# Mutating an antibody Fv against a DUF1289 domain-containing protein

The starting design is an antibody Fv that sits against a lysine- and arginine-rich loop of a DUF1289 domain-containing protein and reaches the neighbouring helices.

Target sequence: MSKKTPSSKTPSPCIDVCKFRRGGHCIGCSMTKAQKSLFKQLKKPAHQAGFVEMLMAQQDVMGKYSHWAPKYAKKCLKKGAPPPAALVARAKAS

Starting design: VH: QITLKESGPTLVKPTQTLTLTCTVSGFSLTSYDVNWIRQPPGKALEWLGVIEWDGDKRYNAAFMSRLTITKDNSKNQVVLTMNNMDPVDTATYYCARTYDIYSISGFAYWGQGTLVTVSS VL: DIQMTQSPSSLSASVGDRVTITCKASQDVIDFLAWYQQKPGKAPKLLIYDASSRQTGVPDRFSGSGYGTDFTFTISSLQPEDIATYFCQQDSSKTETFGQGTKLEIK

A model of the two together, with the target as the first chain:
Amino acid sequence: MSKKTPSSKTPSPCIDVCKFRRGGHCIGCSMTKAQKSLFKQLKKPAHQAGFVEMLMAQQDVMGKYSHWAPKYAKKCLKKGAPPPAALVARAKAS
Amino acid sequence: QITLKESGPTLVKPTQTLTLTCTVSGFSLTSYDVNWIRQPPGKALEWLGVIEWDGDKRYNAAFMSRLTITKDNSKNQVVLTMNNMDPVDTATYYCARTYDIYSISGFAYWGQGTLVTVSS
Amino acid sequence: DIQMTQSPSSLSASVGDRVTITCKASQDVIDFLAWYQQKPGKAPKLLIYDASSRQTGVPDRFSGSGYGTDFTFTISSLQPEDIATYFCQQDSSKTETFGQGTKLEIK
Repeated sequence: MSKKTPSSKTPSPCIDVCKFRRGGHCIGCSMTKAQKSLFKQLKKPAHQAGFVEMLMAQQDVMGKYSHWAPKYAKKCLKKGAPPPAALVARAKAS
Repeated sequence: QITLKESGPTLVKPTQTLTLTCTVSGFSLTSYDVNWIRQPPGKALEWLGVIEWDGDKRYNAAFMSRLTITKDNSKNQVVLTMNNMDPVDTATYYCARTYDIYSISGFAYWGQGTLVTVSS
Repeated sequence: DIQMTQSPSSLSASVGDRVTITCKASQDVIDFLAWYQQKPGKAPKLLIYDASSRQTGVPDRFSGSGYGTDFTFTISSLQPEDIATYFCQQDSSKTETFGQGTKLEIK
């Protein structure tokens, strides 16, 4: 039975680098401070997953974020949350 | 041309408050963070803290109780204030900036430094 | 805080020698690691950023490598003007930390 626990929160895309040096984008996760704040306001798992997918597209455009997906996947596992499907698919395709 | 220059007193007595000013040129303080780093004579560099482009601050926990960093964007000035100075705080004090255009780590631009001596 | 441990603390070598300095981080710093050269009485000069990228104007005899916790800085053929202290810095966390430095002398 495939089940995405509805109450299980997708962890923040933040990987504890928190340096907003690339025109206001974090060098660790690519979020701006505004995007980081927006993620905290998302309550539905589907919205959180969509945010992560859009963040990965942002990372692709900006470049230099290949470190993020593995570290975020590890964070998800440590917090007992499955990594979002787009992140798993990205890791396998690269 | 990007420059940073530290200025302030070179001699401070124990218990006094140190105030140093970093004057910047060639970039906007609303676009770049400015860091303060010090180096005791013959010893390793110690990061003190940063004031970010948007005014947020981070401090090294070892100094956080007596350290304040402020800035005036229109005057191109970043100010370090450190209370209750002690002879162990004798060091060369630097302000520094990253090379954010290339998304690099590290501090690419440094001031020349100013030696602050704390003694009776 | 992430601790940065350099080896060796001092080194003496001859002109033309290959020099290797290592830096070990107490936690994963990705490739957010910089190497600096500092000559007496001068501010540090950034040589290597992002573990392996040479800063503009830095001669190609200087190189860096590593990822995660173990990093290496190399001077491929030591020159007389390379007398300095070299140190690493991690830039991966909210607190910046520096290695204690390696003093390089010419025999």

Residues are numbered sequentially along each chain. All structures and binding outcomes here are computational estimates, and none has been measured.

At the centre of the site, light-chain Asp91 and Glu96 form salt bridges with target Lys19 and Arg21. Heavy-chain Glu52, Asp54 and Asp56 gather around target Lys33. In CDR-L1, light-chain Asp28 pairs with target Lys71, while Ile30 and Phe32 supply hydrophobic packing. Each round mutates the template, the best design so far, and is judged against it.

## Round 1

Mutating light-chain phenylalanine 32 to valine is predicted to impair binding severely. The ring lies against target Val17, Ile27 and His67, whereas the mutant cannot be placed reliably on the target. A short, branched side chain probably fails to reach this patch.

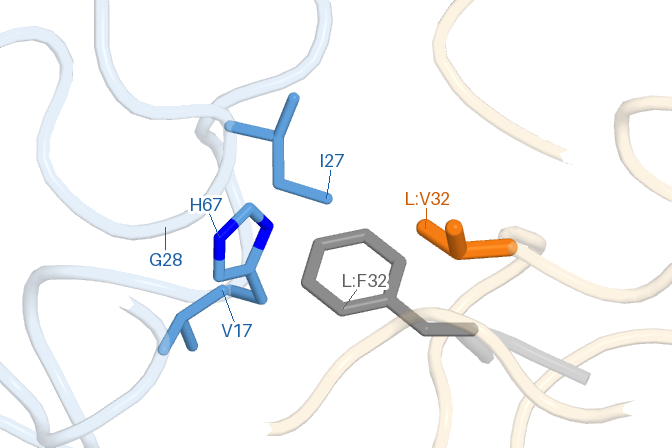
Light-chain phenylalanine 32 (old side chain, gray) to valine (new, orange), with target Val17, Ile27, Gly28 and His67 (blue). Each close-up shows one of several predicted models, with close polar atoms joined by dashes; a bond that most other predictions lack is treated as absent in the text.

## Round 2

Changing light-chain phenylalanine 32 to leucine leaves predicted binding about the same. Leucine gives up target His67 but still covers Val17 and Ile27, which suggests that reach matters more here than aromaticity. The template keeps phenylalanine.

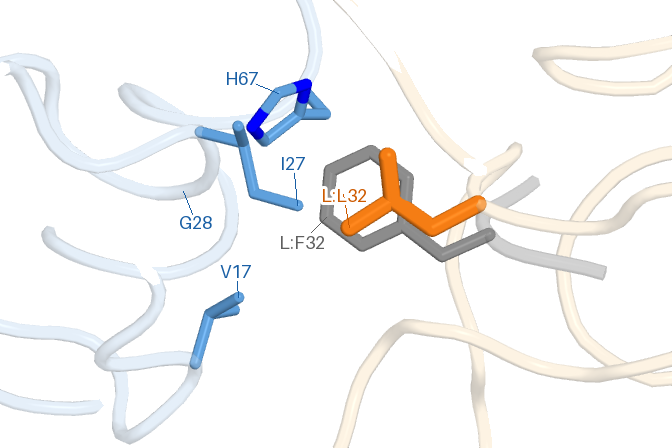
Light-chain phenylalanine 32 to leucine, with target Val17, Ile27, Gly28 and His67.

## Round 3

Heavy-chain threonine 98 to aspartate and serine 103 to threonine, both in CDR-H3, together make little predicted difference and are not retained. Asp98 gains a salt bridge to target Arg21, but light-chain Glu96 loses its own, so one acid may simply replace another. Position 103 has no lasting contact in either form.

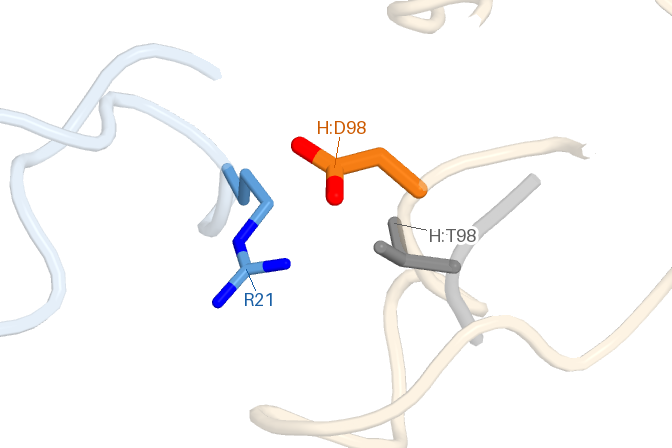
Heavy-chain threonine 98 to aspartate, with target Arg21.

## Round 4

Heavy-chain aspartate 54 to serine, combined with light-chain aspartate 28 to leucine, gives a poorer predicted binder. The aspartates pair with target Lys33 and Lys71, respectively, and without them the binding geometry is uncertain. Lost charge complementarity is a plausible cause, though neither mutation can be blamed alone.

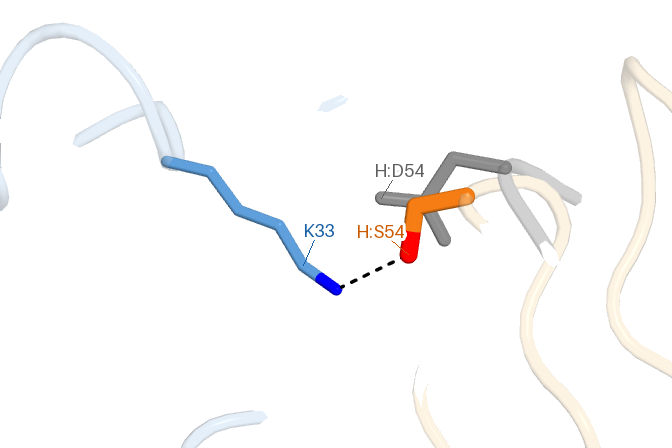
Heavy-chain aspartate 54 to serine, with target Lys33.

## Round 5

Together, heavy-chain serine 105 to glycine and phenylalanine 107 to isoleucine are predicted to impair binding. Both original residues only graze target Arg21, and the mutant yields no dependable complex, so direct contacts explain little. Added flexibility or reduced bulk may unsettle CDR-H3.

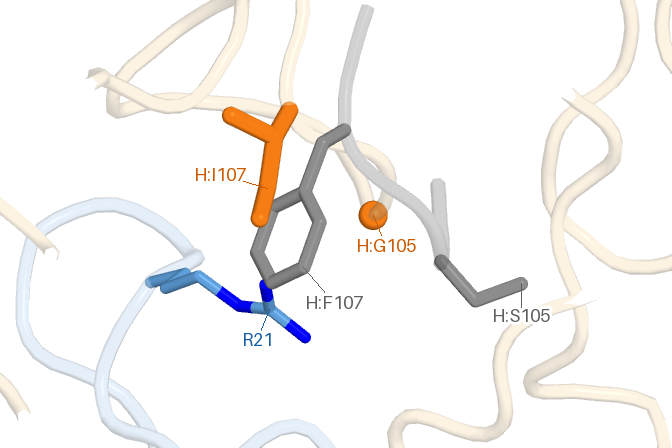
Heavy-chain serine 105 to glycine and phenylalanine 107 to isoleucine, with target Arg21.

## Round 6

Heavy-chain tryptophan 53 to threonine is predicted to be roughly neutral. In this template the CDR-H2 indole merely brushes target Phe20, and threonine makes no persistent contact, so there seems to be little to lose. Tryptophan stays.

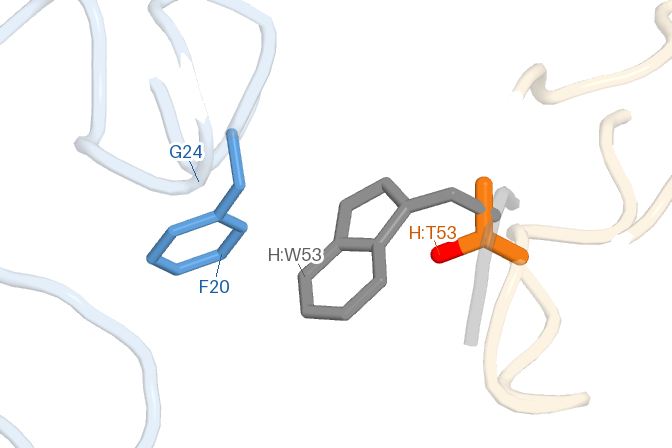
Heavy-chain tryptophan 53 to threonine, with target Phe20 and Gly24.

## Round 7

Light-chain serine 93 to tyrosine and lysine 94 to arginine produce a comparable predicted binder, and the template stands. Tyr93 keeps the backbone hydrogen bond to target Lys19 and leans on Asp16, while light-chain Thr95 adds a backbone bond to Lys19. Arg94 stays against target Cys18 and forms a salt bridge with Asp16, but also approaches Lys36. Repulsion between these positive charges may offset the gains.

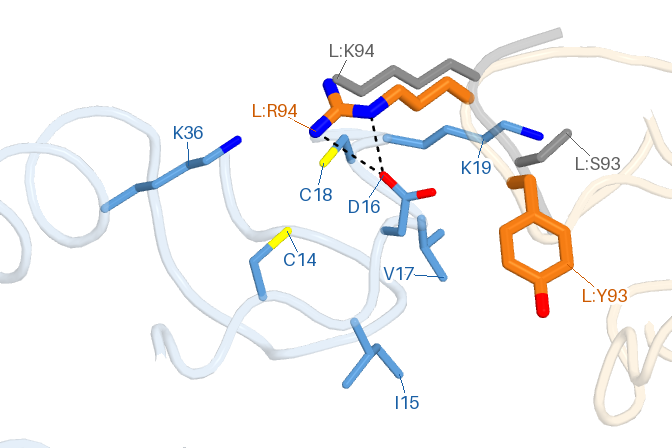
Light-chain serine 93 to tyrosine and lysine 94 to arginine, with target residues including Asp16, Cys18, Lys19 and Lys36.

## Round 8

Heavy-chain isoleucine 101 to tyrosine and isoleucine 104 to proline are jointly predicted to improve binding, and both enter the template. Ile101 has no stable partner, whereas the longer tyrosine rests on target Arg22 and Gly23. Pro104, like its predecessor, only skims target Arg21 in this model. The gain could reflect the new packing, a CDR-H3 stiffened by proline, or both.

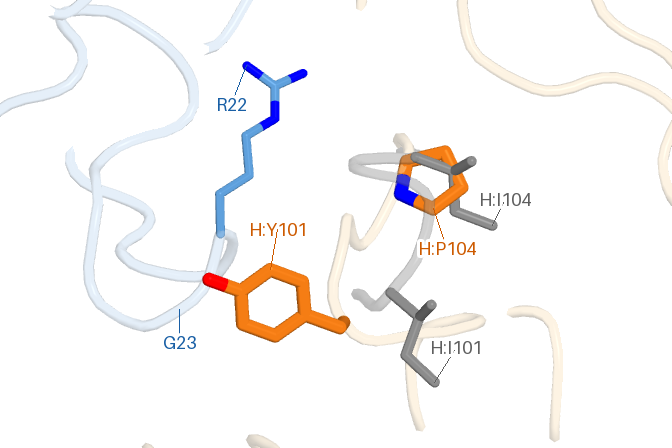
Heavy-chain isoleucine 101 to tyrosine and isoleucine 104 to proline, with target Arg22 and Gly23.

## Round 9

With light-chain lysine 94 changed to phenylalanine, the Fv is a poorer predicted binder. Lysine lies along target Cys18, but the ring leaves it and makes only glancing contact with Lys19. Heavy-chain Trp53 also loses a hydrogen bond that it makes in the current template to the backbone of target Phe20. A long, flexible side chain appears to fit better here, consistent with arginine being tolerated.

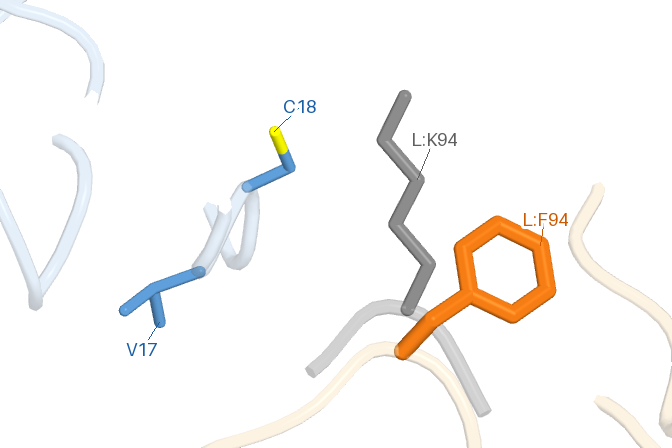
Light-chain lysine 94 to phenylalanine, with target Val17 and Cys18.

## Round 10

Heavy-chain threonine 98 to phenylalanine is predicted to improve binding greatly and is carried forward. Both residues press against target Arg21, so no new partner accounts for the gain. An aromatic face may cover the arginine more fully, perhaps through a cation–π interaction. Unlike the aspartate of round 3, it also coexists with the salt bridge from light-chain Glu96 to that arginine.

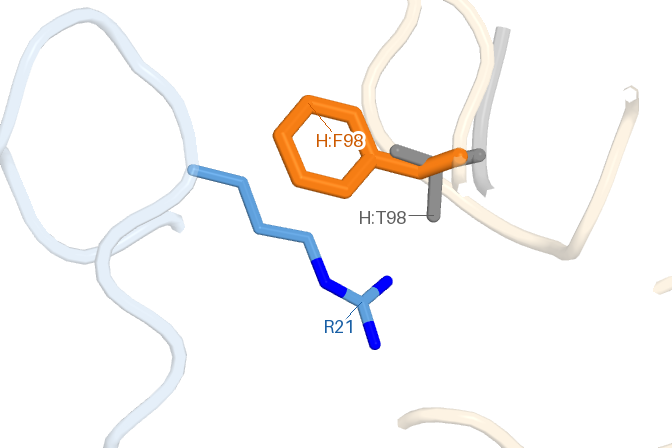
Heavy-chain threonine 98 to phenylalanine, with target Arg21.

## Round 11

Mutating heavy-chain proline 104 to tryptophan gives a far poorer predicted binder. In the current template, proline nestles against target Arg21, Arg22 and Ile27, with a backbone hydrogen bond to Arg21. Tryptophan keeps that bond and extends to target Lys64 and Tyr65, but loses the packing against Arg21. Wider reach apparently cannot replace a compact fit at the centre.

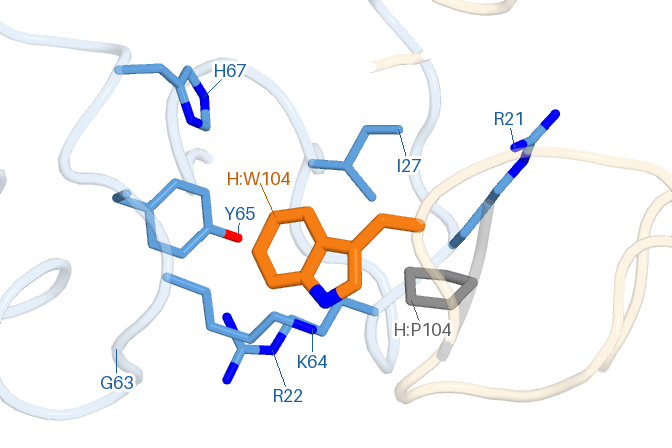
Heavy-chain proline 104 to tryptophan, with target residues including Arg21, Arg22, Ile27, Lys64 and Tyr65.

## Round 12

Heavy-chain arginine 58 to valine has no appreciable effect on predicted binding and is not adopted. The arginine has only marginal contact with target Cys18 and Lys19, and valine has none that persists. This CDR-H2 position seems peripheral.

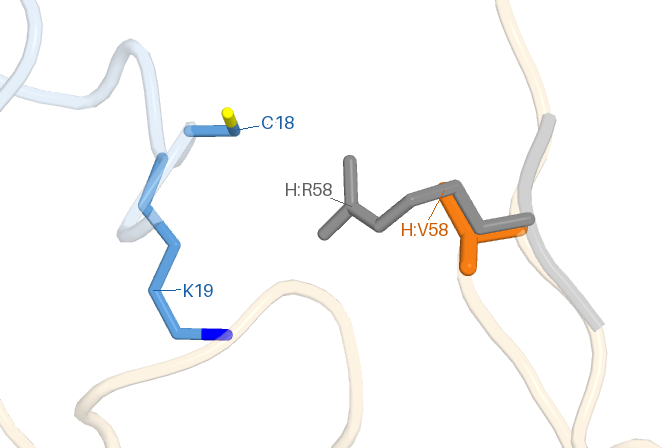
Heavy-chain arginine 58 to valine, with target Cys18 and Lys19.

## Round 13

Heavy-chain phenylalanine 107 to leucine, paired with light-chain isoleucine 30 to aspartate, is predicted to impair binding sharply. Phe107 hardly meets target Arg21, while Ile30 sits against target His67 and Lys71. The mutant has no trustworthy placement, so its contacts are unknown. Aspartate may remove useful nonpolar packing despite the nearby lysine, or leucine may support CDR-H3 less well.

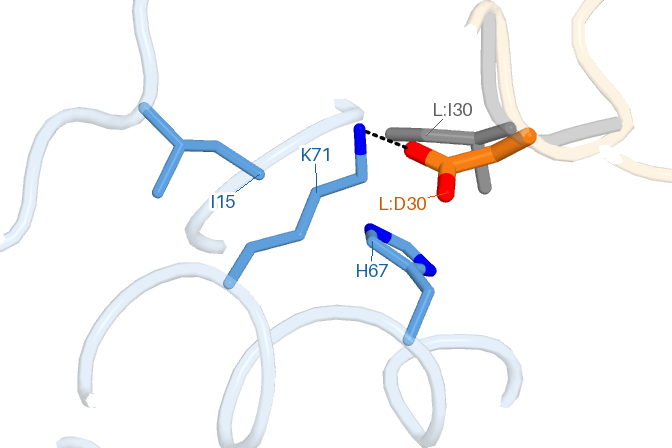
Light-chain isoleucine 30 to aspartate, with target Ile15, His67 and Lys71.

## Round 14

Combining heavy-chain phenylalanine 98 to aspartate with light-chain glutamate 96 to tryptophan yields a much poorer predicted binder. Asp98 still touches target Arg21 but forms no salt bridge, and Trp96 trades the bridges to target Lys19 and Arg21 for packing against Lys19. Heavy-chain Pro104 and light-chain Asp91 also lose their packing against Arg21 and Lys19, respectively. Removing the ring and removing the glutamate may both contribute.

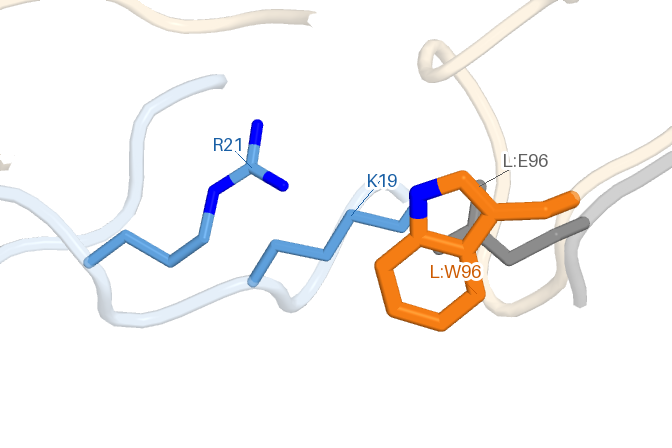
Light-chain glutamate 96 to tryptophan, with target Lys19 and Arg21.

## Round 15

Light-chain aspartate 91 to tyrosine is predicted to impair binding. Aspartate forms salt bridges with target Lys19 and Arg21 and also holds Lys19 through packing and a backbone hydrogen bond. Tyrosine exchanges all of this for contact with target Ile27. Heavy-chain contacts shift too, with Arg58 now close to the similarly charged target Lys19. Hydrophobic contact seems a poor substitute for an acid at this basic site.

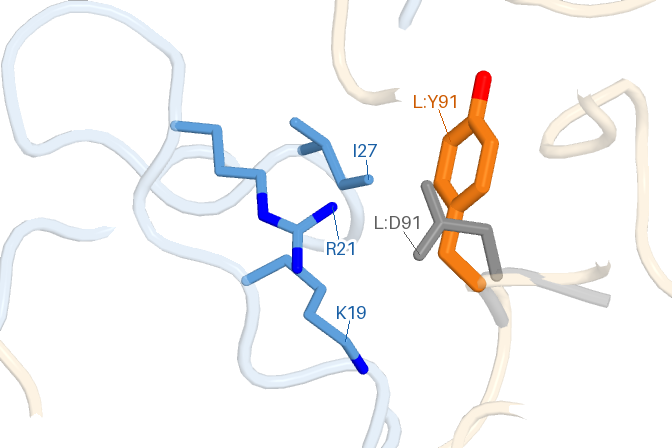
Light-chain aspartate 91 to tyrosine, with target Lys19, Arg21 and Ile27.

## Round 16

Returning heavy-chain proline 104 to isoleucine makes a poorer predicted binder. Isoleucine preserves the backbone bond to target Arg21 and the contact with Ile27, but no longer packs against Arg21 or Arg22. New interactions elsewhere, including a salt bridge from light-chain Asp50 to target Lys64, do not compensate. This reversal isolates one mutation from round 8 and indicates that proline itself contributes, at least with heavy-chain Phe98 present.

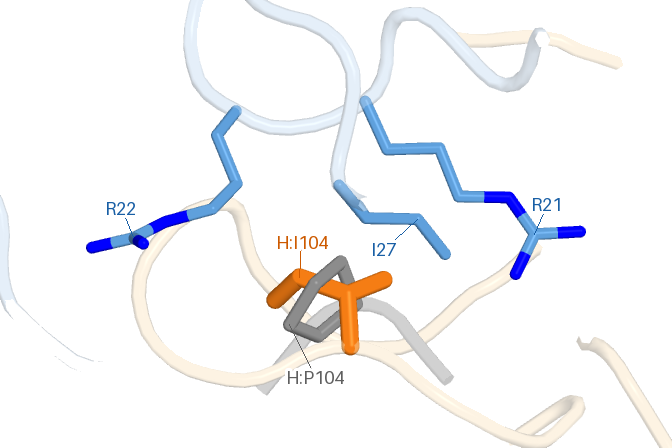
Heavy-chain proline 104 to isoleucine, with target Arg21, Arg22 and Ile27.

## Round 17

Heavy-chain tyrosine 101 to glutamine and light-chain phenylalanine 32 to histidine leave predicted binding essentially level, so neither is kept. Gln101 maintains contact with target Arg22 and adds Gly23, while His32 holds target Ile27 but releases Val17. Light-chain Lys94 and Thr95 gain backbone hydrogen bonds, and heavy-chain Trp53 leaves target Gly24. Both positions seem to accept polar side chains of sufficient reach, although opposing effects could cancel.

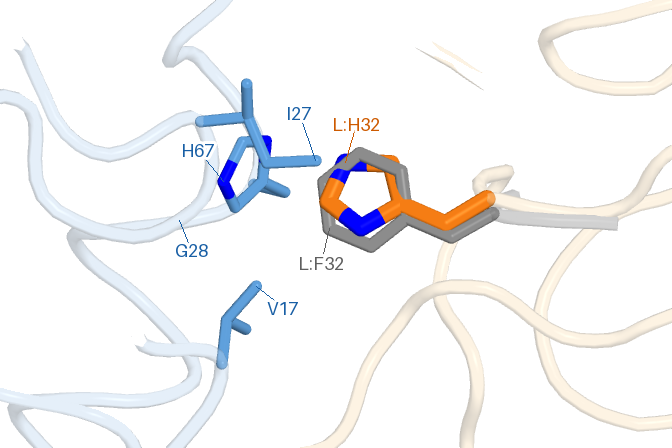
Light-chain phenylalanine 32 to histidine, with target Val17, Ile27, Gly28 and His67.

## Round 18

Changing light-chain aspartate 91 to serine is predicted to impair binding severely. Serine retains the backbone hydrogen bond to target Lys19 but loses the packing there and the salt bridges to Lys19 and Arg21. As with tyrosine, heavy-chain Trp53 loses its bond to the target Phe20 backbone. Since small and large neutral replacements both fare worse, the negative charge is probably what matters.

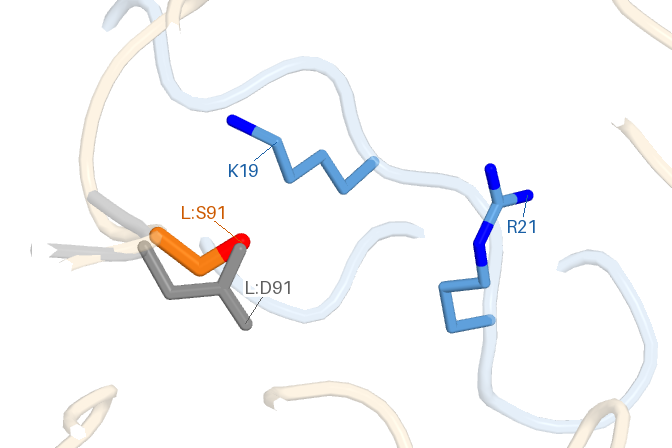
Light-chain aspartate 91 to serine, with target Lys19 and Arg21.

## The resulting design and what the predictions favor

The best design is the template from round 10, a far better predicted binder than the start, with a confidently modelled interface. Its mutations all lie in CDR-H3: heavy-chain threonine 98 to phenylalanine, isoleucine 101 to tyrosine and isoleucine 104 to proline.

Final design: VH: QITLKESGPTLVKPTQTLTLTCTVSGFSLTSYDVNWIRQPPGKALEWLGVIEWDGDKRYNAAFMSRLTITKDNSKNQVVLTMNNMDPVDTATYYCARFYDYYSPSGFAYWGQGTLVTVSS VL: DIQMTQSPSSLSASVGDRVTITCKASQDVIDFLAWYQQKPGKAPKLLIYDASSRQTGVPDRFSGSGYGTDFTFTISSLQPEDIATYFCQQDSSKTETFGQGTKLEIK

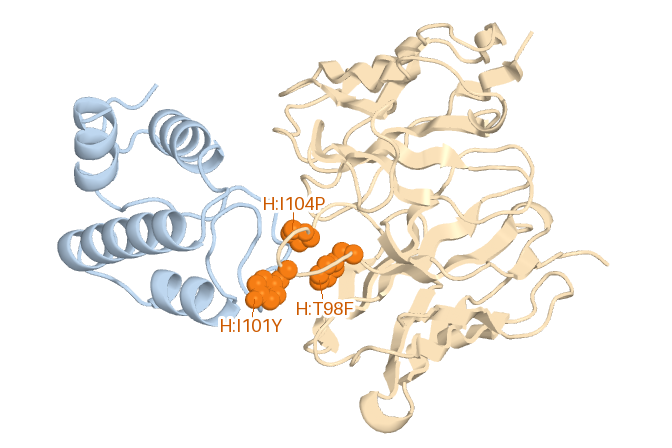
The final complex, with the target pale blue, the binder pale orange and side chains that differ from the start as orange spheres.

The predictions favor a binder that meets the target's basic loop with both negative charge and close packing. Acids at light-chain 91 and 96 pair with target Lys19 and Arg21, with the clearest evidence for Asp91. An aromatic ring at heavy-chain 98 and a compact proline at 104 fit against Arg21, while heavy-chain 101 appears to suit a side chain that reaches target Arg22.

Around this centre, the models favor enough length at light-chain 32 to reach target Ile27, and a long, flexible residue at light-chain 94 beside target Cys18. Paired mutations suggest, less firmly, keeping light-chain 30 nonpolar, heavy-chain 107 aromatic, and acids opposite target Lys33 and Lys71. The predictions argue against neutralizing the central acids, shortening light-chain 32 to valine, or placing large aromatic rings at light-chain 94 or heavy-chain 104, even when such a change brings new contacts elsewhere.